# Fitting a minibinder to holo-[acyl-carrier-protein] synthase

A lone tryptophan sits in a loop of holo-[acyl-carrier-protein] synthase from Pseudomonadota, beside helices bearing phenylalanines and charged side chains. That patch is the site for an 85-residue minibinder with three helices.

Target sequence: MIIGIGTDIVKISRIHQALTRFGHRFAEKILTEYEMDRFKKHVQPARYLAKRFAVKEAFSKAMGTGIRSPVTWKNIGTTHYPSGAPRLDFSLTLQELVKSRGITHTHLTVTDEENMAIAFVILERD

Starting binder: EEELERIQARLRDEIEEYRRENPGASSEMLDNLDFLSYFGGSNRQLERKAEFFMSQMNDEDRRVFRRYFNRFMERLREYHRRQRQ

A model of the two together, with the target as the first chain:
């Protein structure tokens, strides 16, 4: 049973502008430690950050909370299956909330085109 | 869209003026306020982010942050109202 859906669209150029103005301090507000390590090595850091930001926002919408503890940017990560498909990666604190809501399956897709990054999140309960 | 960018730029200008007039002001508080000018999304989404930042502030920083954020949101609400006419 689907119990939540969220989507978010992010302008990559706005992320680029923020990175130009604030440097890594902007990214540090948003990215997990794992994501930050990958961001620093990425050939297109604004595009990487925009996609990760879209995921965090889409998840917060699917939860119905928006960004509000424990649903915070730092508690919501993205990693990948061996296939390369993206998957959500929660901090221990957020995983407890996810379980308490009865969420048994999460689905994530992320794409980008030109100046936009978009993410979709679906939350299921058996 | 150009009007949205002007509203956002106006907030950034207000922040820079405040920095110049208040050299002891919290850099983190002002950075968080400045960060909001780069986020898109609905007014509700912006309000959630502002509430998140303010929950981490002392009373003095929160008052300053809220004052400028409220001005910014008034401009955005007026802009959105005009778009529906």
């Amino acid at each position: 049973m689907i119990i939540g859906i969220g989507t978010d669209i992010v302008k990559i150029s706005r992320i680029h502008q923020a990175l130009t103005r604030f440097g890594h301090r902007f990214a540090e507000k948003i990215l997990t430690e794992y994501e930050m390590d990958r961001f620093k090595k990425h050939v297109q850091p604004a595009r990487y950050l925009a996609k990760r930001f879209a995921v965090k926002e889409a998840f917060s919408k699917a939860m119905g909370t928006g960004i509000r503890s424990p649903v915070t940017w730092k508690n919501i990560g993205t990693t990948h299956y061996p296939s390369g498909a993206p998957r959500l990666d929660f901090s221990l604190t957020l995983q407890e909330l996810v379980k308490s809501r009865g969420i048994t399956h999460t689905h994530l897709t992320v794409t980008d085109e030109e100046n936009m990054a978009i993410a979709f999140v679906i939350l299921e309960r058996d | 869209e150009e009007e949205l960018e002007r509203i956002q730029a106006r907030l950034r200008d207000e922040i820079e003026e405040y920095r110049r007039e208040n050299p002891g002001a919290s850099s983190e508080m002002l950075d968080n306020l400045d960060f909001l000018s780069y986020f898109g999304g609905s007014n509700r989404q912006l309000e959630r982010k502002a509430e998140f930042f303010m929950s981490q502030m002392n009373d003095e920083d929160r008052r300053v942050f809220r004052r400028y954020f409220n001005r910014f949101m008034e401009r955005l609400r007026e802009y959105h109202r005009r778009q529906r006419q």

The binder's second helix lies against target Phe22 and Phe26, its third meets target Trp73, and its first makes polar contacts nearby. All structures and binding changes here come from a model's prediction of each variant's interface, not from measurement.

Each variant is made from the current lead, the best design so far, and compared with it. Residues belong to the binder unless marked as the target's.

## 1. Glu16→Tyr + Phe39→Asp

Q: Glu16 forms a salt bridge with target Arg21, and Phe39, in a loop, nestles among target Phe26, Phe53 and Trp73. What do tyrosine and aspartate do in their places?

A: Predicted binding is much weaker, and the model cannot place the binder reliably. Putting a charge among aromatic rings is probably costly, though removing the acid at 16 may contribute.

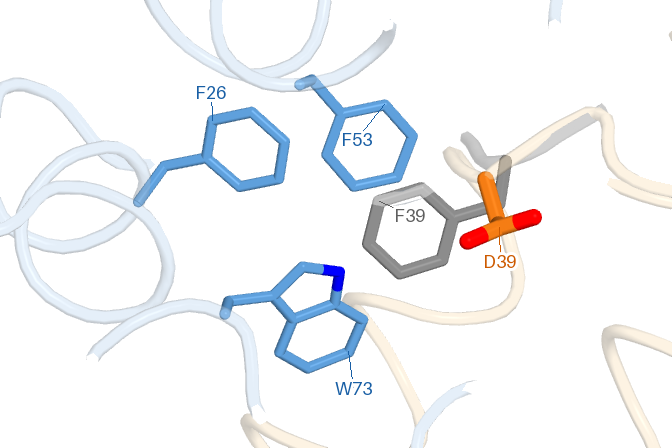
Phe39→Asp, with the old side chain in gray, the new one in orange, and target Phe26, Phe53 and Trp73 in blue. Here and below, any dashes link polar atoms that lie close in one sampled model; the discussion ignores those that don't recur across predictions.

## 2. Asp31→Glu + Phe53→Met

Q: Asp31, in the second helix, touches target Phe22 and pairs with target Arg25. The binder's Phe53, in the third, rests on target Trp73. Do two conservative changes matter?

A: They weaken predicted binding. Glu31 keeps the salt bridge but leaves target Phe22, Met53 only grazes the tryptophan, and Glu16 and Glu28 lose their salt bridges. Looser packing on the target's rings is a plausible cause.

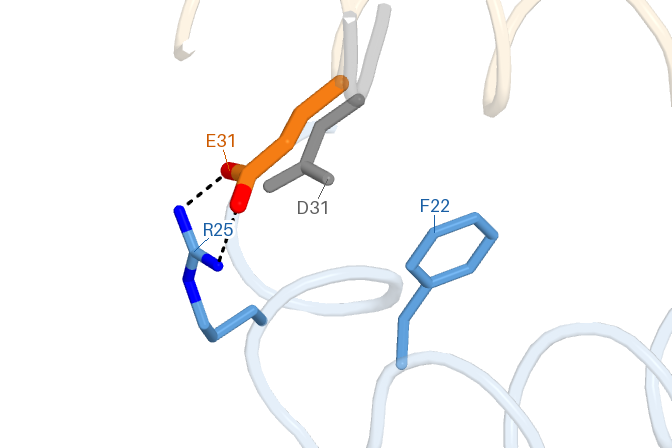
Asp31→Glu beside target Phe22 and Arg25.

## 3. Glu1→Trp + Phe39→Ala

Q: Glu1, at the chain's tip, pairs with target Lys11, while Phe39 meets three target rings. What if the first grows and the second shrinks?

A: Predicted binding is weaker, with no dependable pose to inspect. Alanine presumably leaves the aromatic cluster unfilled, but its effect cannot be separated from that of Trp1.

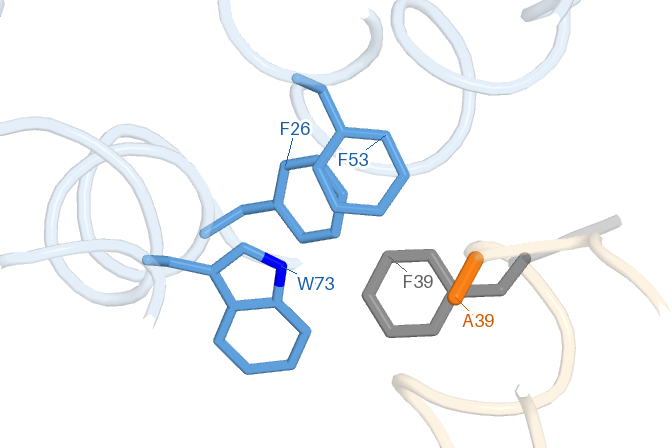
Phe39→Ala among target Phe26, Phe53 and Trp73.

## 4. Asp34→Ser + Phe52→Leu

Q: Asp34, in the second helix, pairs with target Arg21 and touches target Phe22. Phe52, in the third, lies on target Ile67 and Thr72. How do smaller side chains fare?

A: Predicted binding is stronger, and this variant becomes the current lead. Ser34 retains only target Phe22, and Leu52 only target Thr72. Among other shifts, Tyr38 moves from target Arg21 to target Arg14, and Gln45 trades target Lys61 for a hydrogen bond with target Glu57. These contacts do not clearly explain the gain.

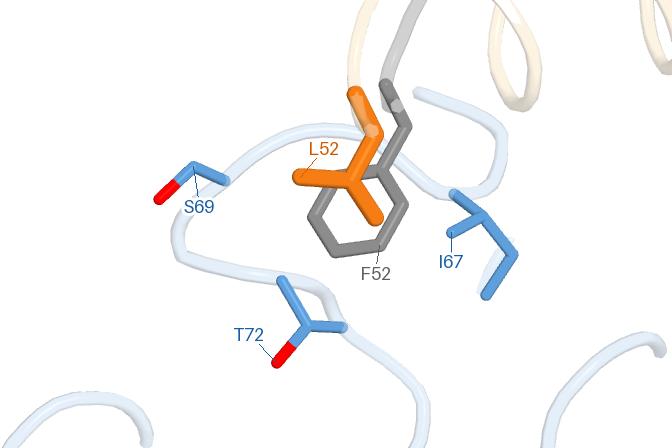
Phe52→Leu near target Ile67, Ser69 and Thr72.

## 5. Gly40→Trp + Arg48→Thr

Q: Gly40, in a loop, hardly reaches target Arg14. Arg48, in the third helix, hydrogen-bonds to the backbone of target Thr65, close to the like charge of target Arg68. What follows from replacing both?

A: The result is weaker predicted binding. Trp40 lies against target Lys11 and Arg14, and Thr48 touches target Arg68, but the backbone bond and Glu28's salt bridge disappear. Those polar links may be worth more than the added packing.

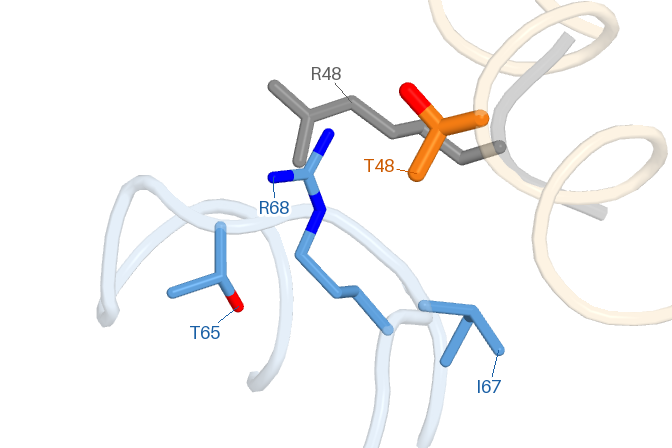
Arg48→Thr beside target Thr65, Ile67 and Arg68.

## 6. Ser34→Leu + Lys49→Asn

Q: Ser34 touches target Phe22, while Lys49, in the third helix, runs along target Trp73 and pairs with target Glu57. How do leucine and asparagine compare?

A: Predicted binding is far weaker. Both new residues keep their aromatic neighbors, but the salt bridge is gone and Phe39 slips off target Trp73. The short, neutral asparagine is the likelier culprit, though leucine may share the blame.

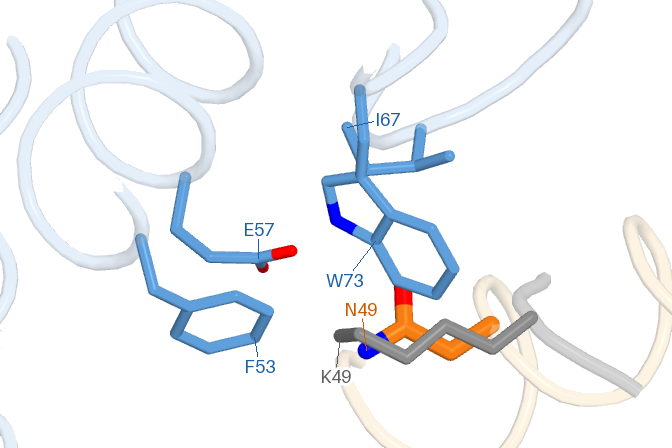
Lys49→Asn with target Phe53, Glu57, Ile67 and Trp73.

## 7. Glu5→Leu + Phe53→Leu

Q: Glu5, in the first helix, has no steady target partner, and the binder's Phe53 now contacts target Lys29 and Trp73. What does leucine do at both positions?

A: It makes predicted binding much weaker, and no trustworthy pose emerges. Together with the methionine variant, this suggests that position 53 needs a flat ring, although neither variant changes it alone.

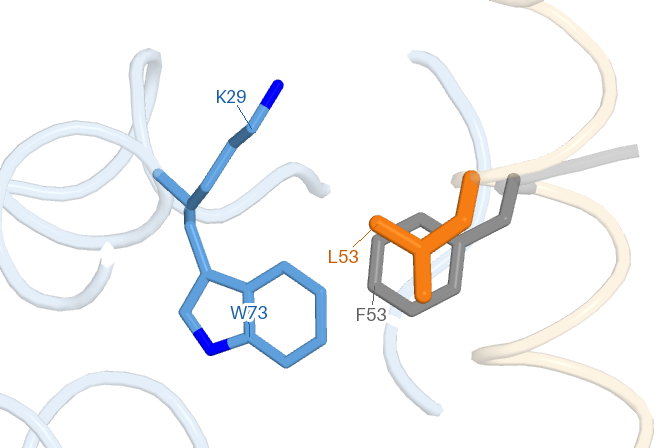
The binder's Phe53→Leu beside target Lys29 and Trp73.

## 8. Glu28→Arg + Asn32→Glu

Q: From the second helix, Glu28 forms a salt bridge with target Lys29, and Asn32 hydrogen-bonds to the same lysine. What if the acid moves one turn along and arginine takes its old place?

A: Predicted binding is about the same, so the current lead stays. Glu32 takes over the salt bridge, perhaps offsetting the positive charge that Arg28 brings near the lysine.

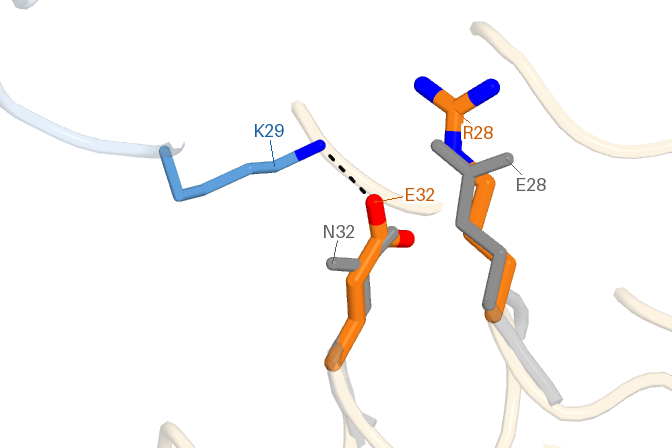
Glu28→Arg + Asn32→Glu around target Lys29.

## 9. Glu16→Ala

Q: Glu16, in the first helix, lies against target Arg21 and pairs with its charge. What happens when it is trimmed to alanine?

A: Predicted binding weakens. Ala16 makes no lasting contact and the other contacts hold, so the lost pairing is the likely reason.

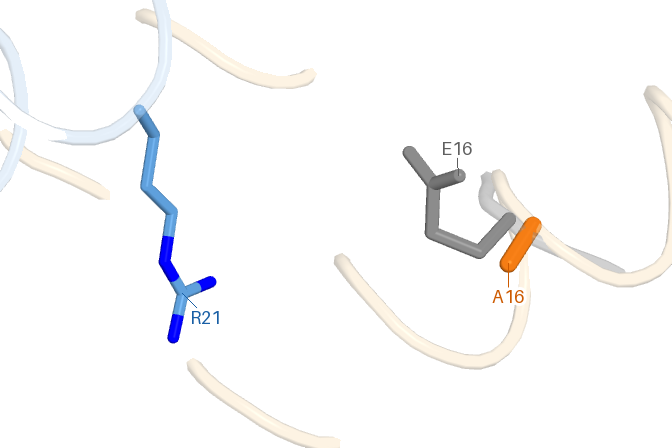
Glu16→Ala opposite target Arg21.

## 10. Glu16→Lys + Phe35→Tyr

Q: Glu16 pairs with target Arg21, and Phe35, in the second helix, sits against target Phe22, Phe26 and Lys29. What comes of reversing the charge and adding a hydroxyl to the ring?

A: This pair gives much weaker predicted binding and an uncertain pose. Lysine could repel the arginine that glutamate attracts, so the result says little about tyrosine alone.

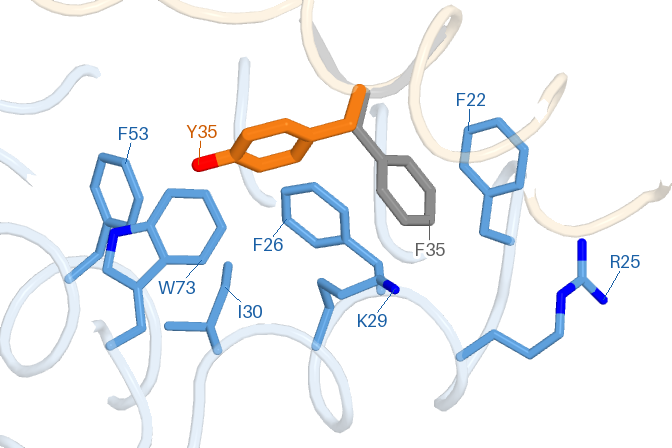
Phe35→Tyr laid onto the current lead's pose, with target residues including Phe22, Phe26 and Lys29.

## 11. Phe35→Val

Q: Phe35 spans two target phenylalanines and target Lys29. How does a compact hydrophobic side chain do there?

A: Predicted binding is far weaker. Val35 still touches both rings but misses the lysine, while Tyr38 and Gln45 each lose a contact. Valine is probably too short for this space, and its branching also suits helices poorly.

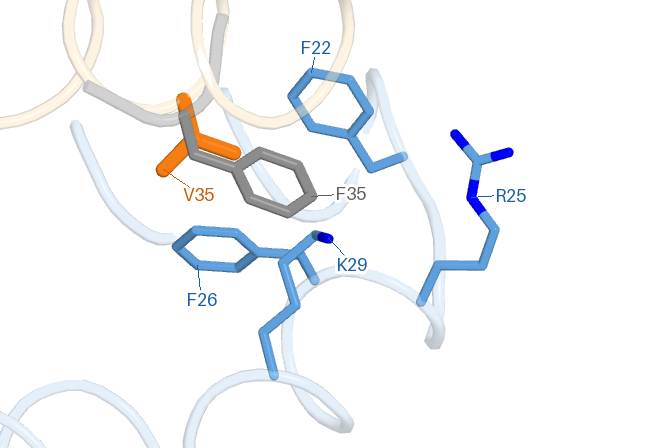
Phe35→Val with target Phe22, Arg25, Phe26 and Lys29.

## 12. Glu21→Arg

Q: The binder's Glu21, in the first helix, makes no steady contact with the target. Does reversing its charge register?

A: Predicted binding is essentially unchanged, and the change is not kept. Arginine finds no partner either, as expected for a position away from the interface.

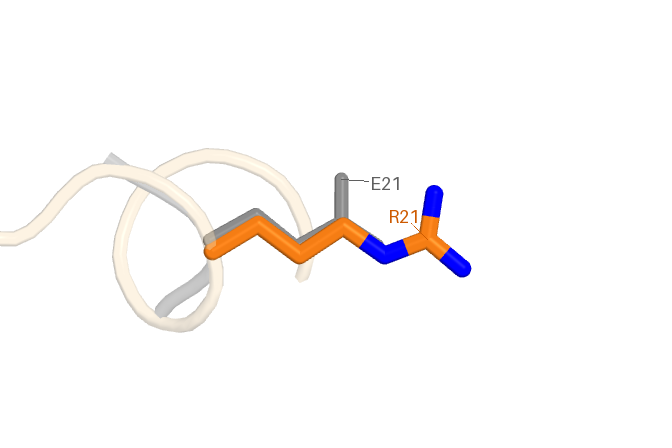
The binder's Glu21→Arg, with no target residue close enough to draw.

## 13. Lys49→Arg

Q: Lys49 pairs with target Glu57 and leans on target Trp73. Does the kind of positive side chain matter?

A: Arginine gives stronger predicted binding and joins the current lead. It keeps both contacts and adds target Phe53. Nearby, Gln45 gains a hydrogen bond to target Asp8, and Phe39 shifts from target Trp73 toward target Ile15 and Ile30. Arginine's broad, flat tip probably suits a spot where an acid adjoins aromatic rings.

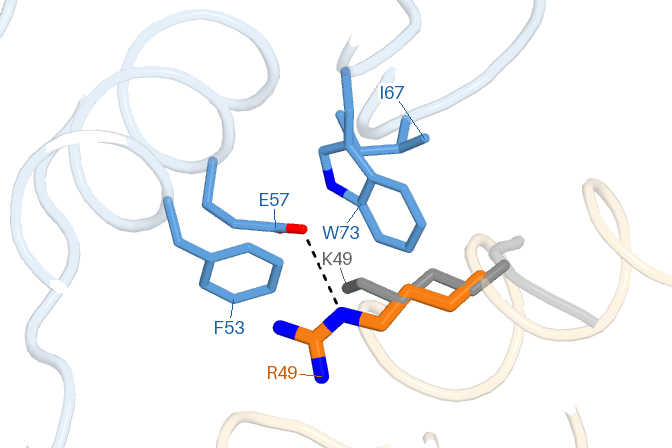
Lys49→Arg among target Phe53, Glu57, Ile67 and Trp73.

## 14. Glu28→Trp

Q: Glu28 supplies the negative partner for target Lys29. What does a large, neutral ring do instead?

A: Predicted binding becomes much weaker. Trp28 merely brushes the lysine, and unlike in variant 8, no acid at 32 steps in. The target's Lys29 appears to need a countercharge.

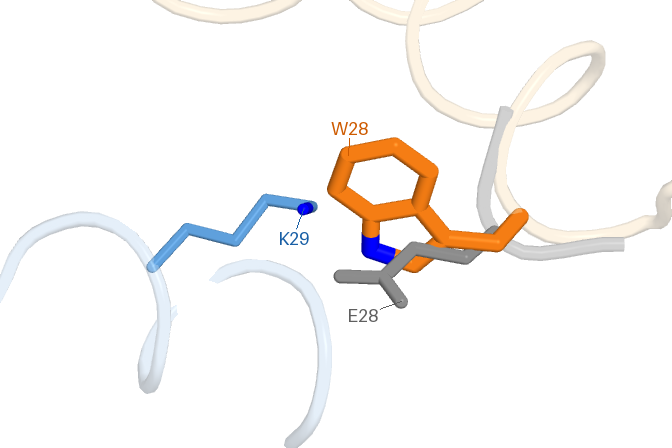
Glu28→Trp next to target Lys29.

## 15. Ser34→Glu + Phe35→Tyr

Q: Ser34 touches target Phe22, and Phe35 now sits against target Phe26, Ile30 and Trp73. How do glutamate and tyrosine fare side by side?

A: Predicted binding is stronger, and both changes enter the current lead. Glu34 adds a salt bridge with target Arg21, Tyr35 settles against target Phe22, Phe26 and Lys29, and Phe39 regains target Trp73. Either the charge pair or the repacking could be responsible. The result also points toward Lys16 as the trouble in variant 10.

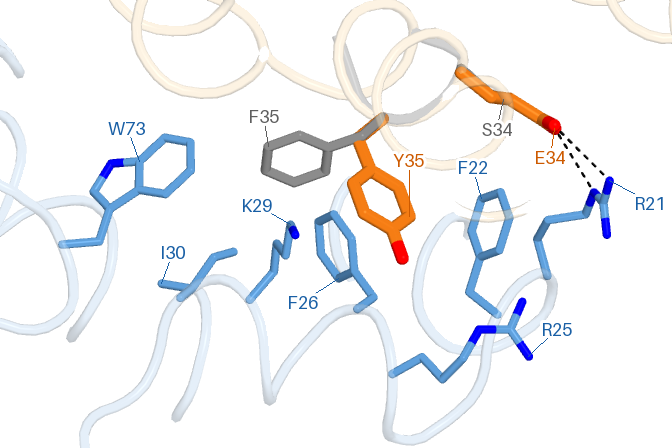
Ser34→Glu + Phe35→Tyr with target residues including Arg21, Phe22, Phe26 and Lys29.

## 16. Gln45→Asp + Arg49→Lys

Q: Gln45, in the third helix, hydrogen-bonds to target Asp8 and Glu57 and touches target Lys61. Arg49 contacts target Phe53, Glu57 and Trp73. What do an acid at 45 and a return to lysine bring?

A: Together they weaken predicted binding. Asp45 pairs with target Lys61 but sits near both target acids, and Lys49 lacks the contact with target Phe53. Undoing variant 13 probably costs something, and repulsion may add to it.

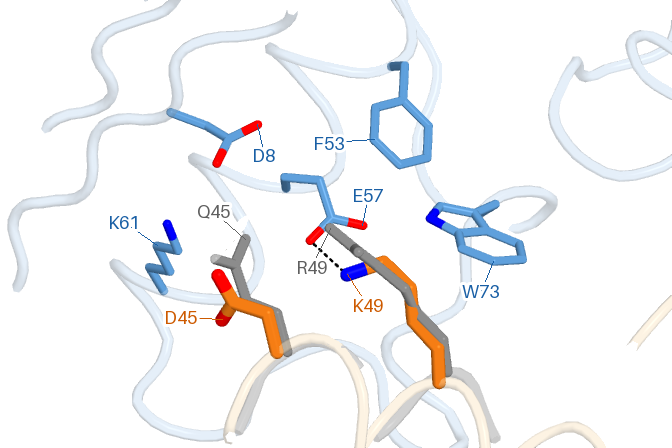
Gln45→Asp + Arg49→Lys with target Asp8, Phe53, Glu57, Lys61 and Trp73.

## 17. Tyr35→His + Tyr38→Phe

Q: Tyr35 meets target Phe22, Phe26 and Lys29, while Tyr38, a turn further on, covers target Gln17, Ala18 and Phe22. How do different rings compare?

A: Predicted binding is much weaker, and the binder's placement is uncertain. Histidine, smaller and more polar, may underfill position 35 as valine seems to, but the missing hydroxyl at 38 could also matter.

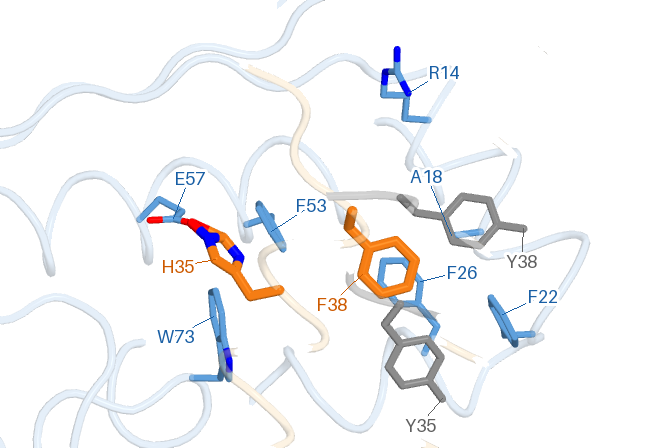
Tyr35→His + Tyr38→Phe with target residues including Ala18, Phe22 and Phe26.

## What this target wants

The best design is variant 15, whose predicted binding is much stronger than the starting binder's and whose interface is modelled with confidence. Relative to the start, it carries Asp34→Glu + Phe35→Tyr + Lys49→Arg + Phe52→Leu.

Final binder: EEELERIQARLRDEIEEYRRENPGASSEMLDNLEYLSYFGGSNRQLERRAELFMSQMNDEDRRVFRRYFNRFMERLREYHRRQRQ

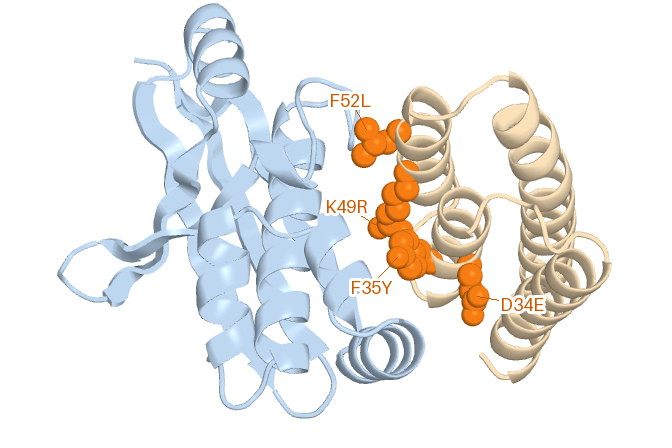
The final complex, with the target in pale blue, the binder in pale orange and the side chains that differ from the start as orange spheres.

The predictions favor a core of large aromatic side chains: tyrosine or phenylalanine at 35, tyrosine at 38, and phenylalanine at 39 and 53, together covering target Phe22, Phe26, Phe53 and Trp73. The evidence is firmest at 35, since the others change only in pairs. At 49, arginine is preferred to lysine, reaching both the rings and target Glu57. Leucine suffices at 52.

Around that core, the predictions favor acids facing the target's positive charges: at 16 and 34 for target Arg21, at 31 for target Arg25, and at 28, or perhaps 32, for target Lys29. Neutral Gln45 appears to suit its mix of charged neighbors, and Arg48 offers a hydrogen bond to the target's backbone.

The changes to avoid, by these predictions, are those that shrink the core rings, put a charge at 39, remove the positive charge at 49, take the acid from 16, or leave target Lys29 without a negative partner.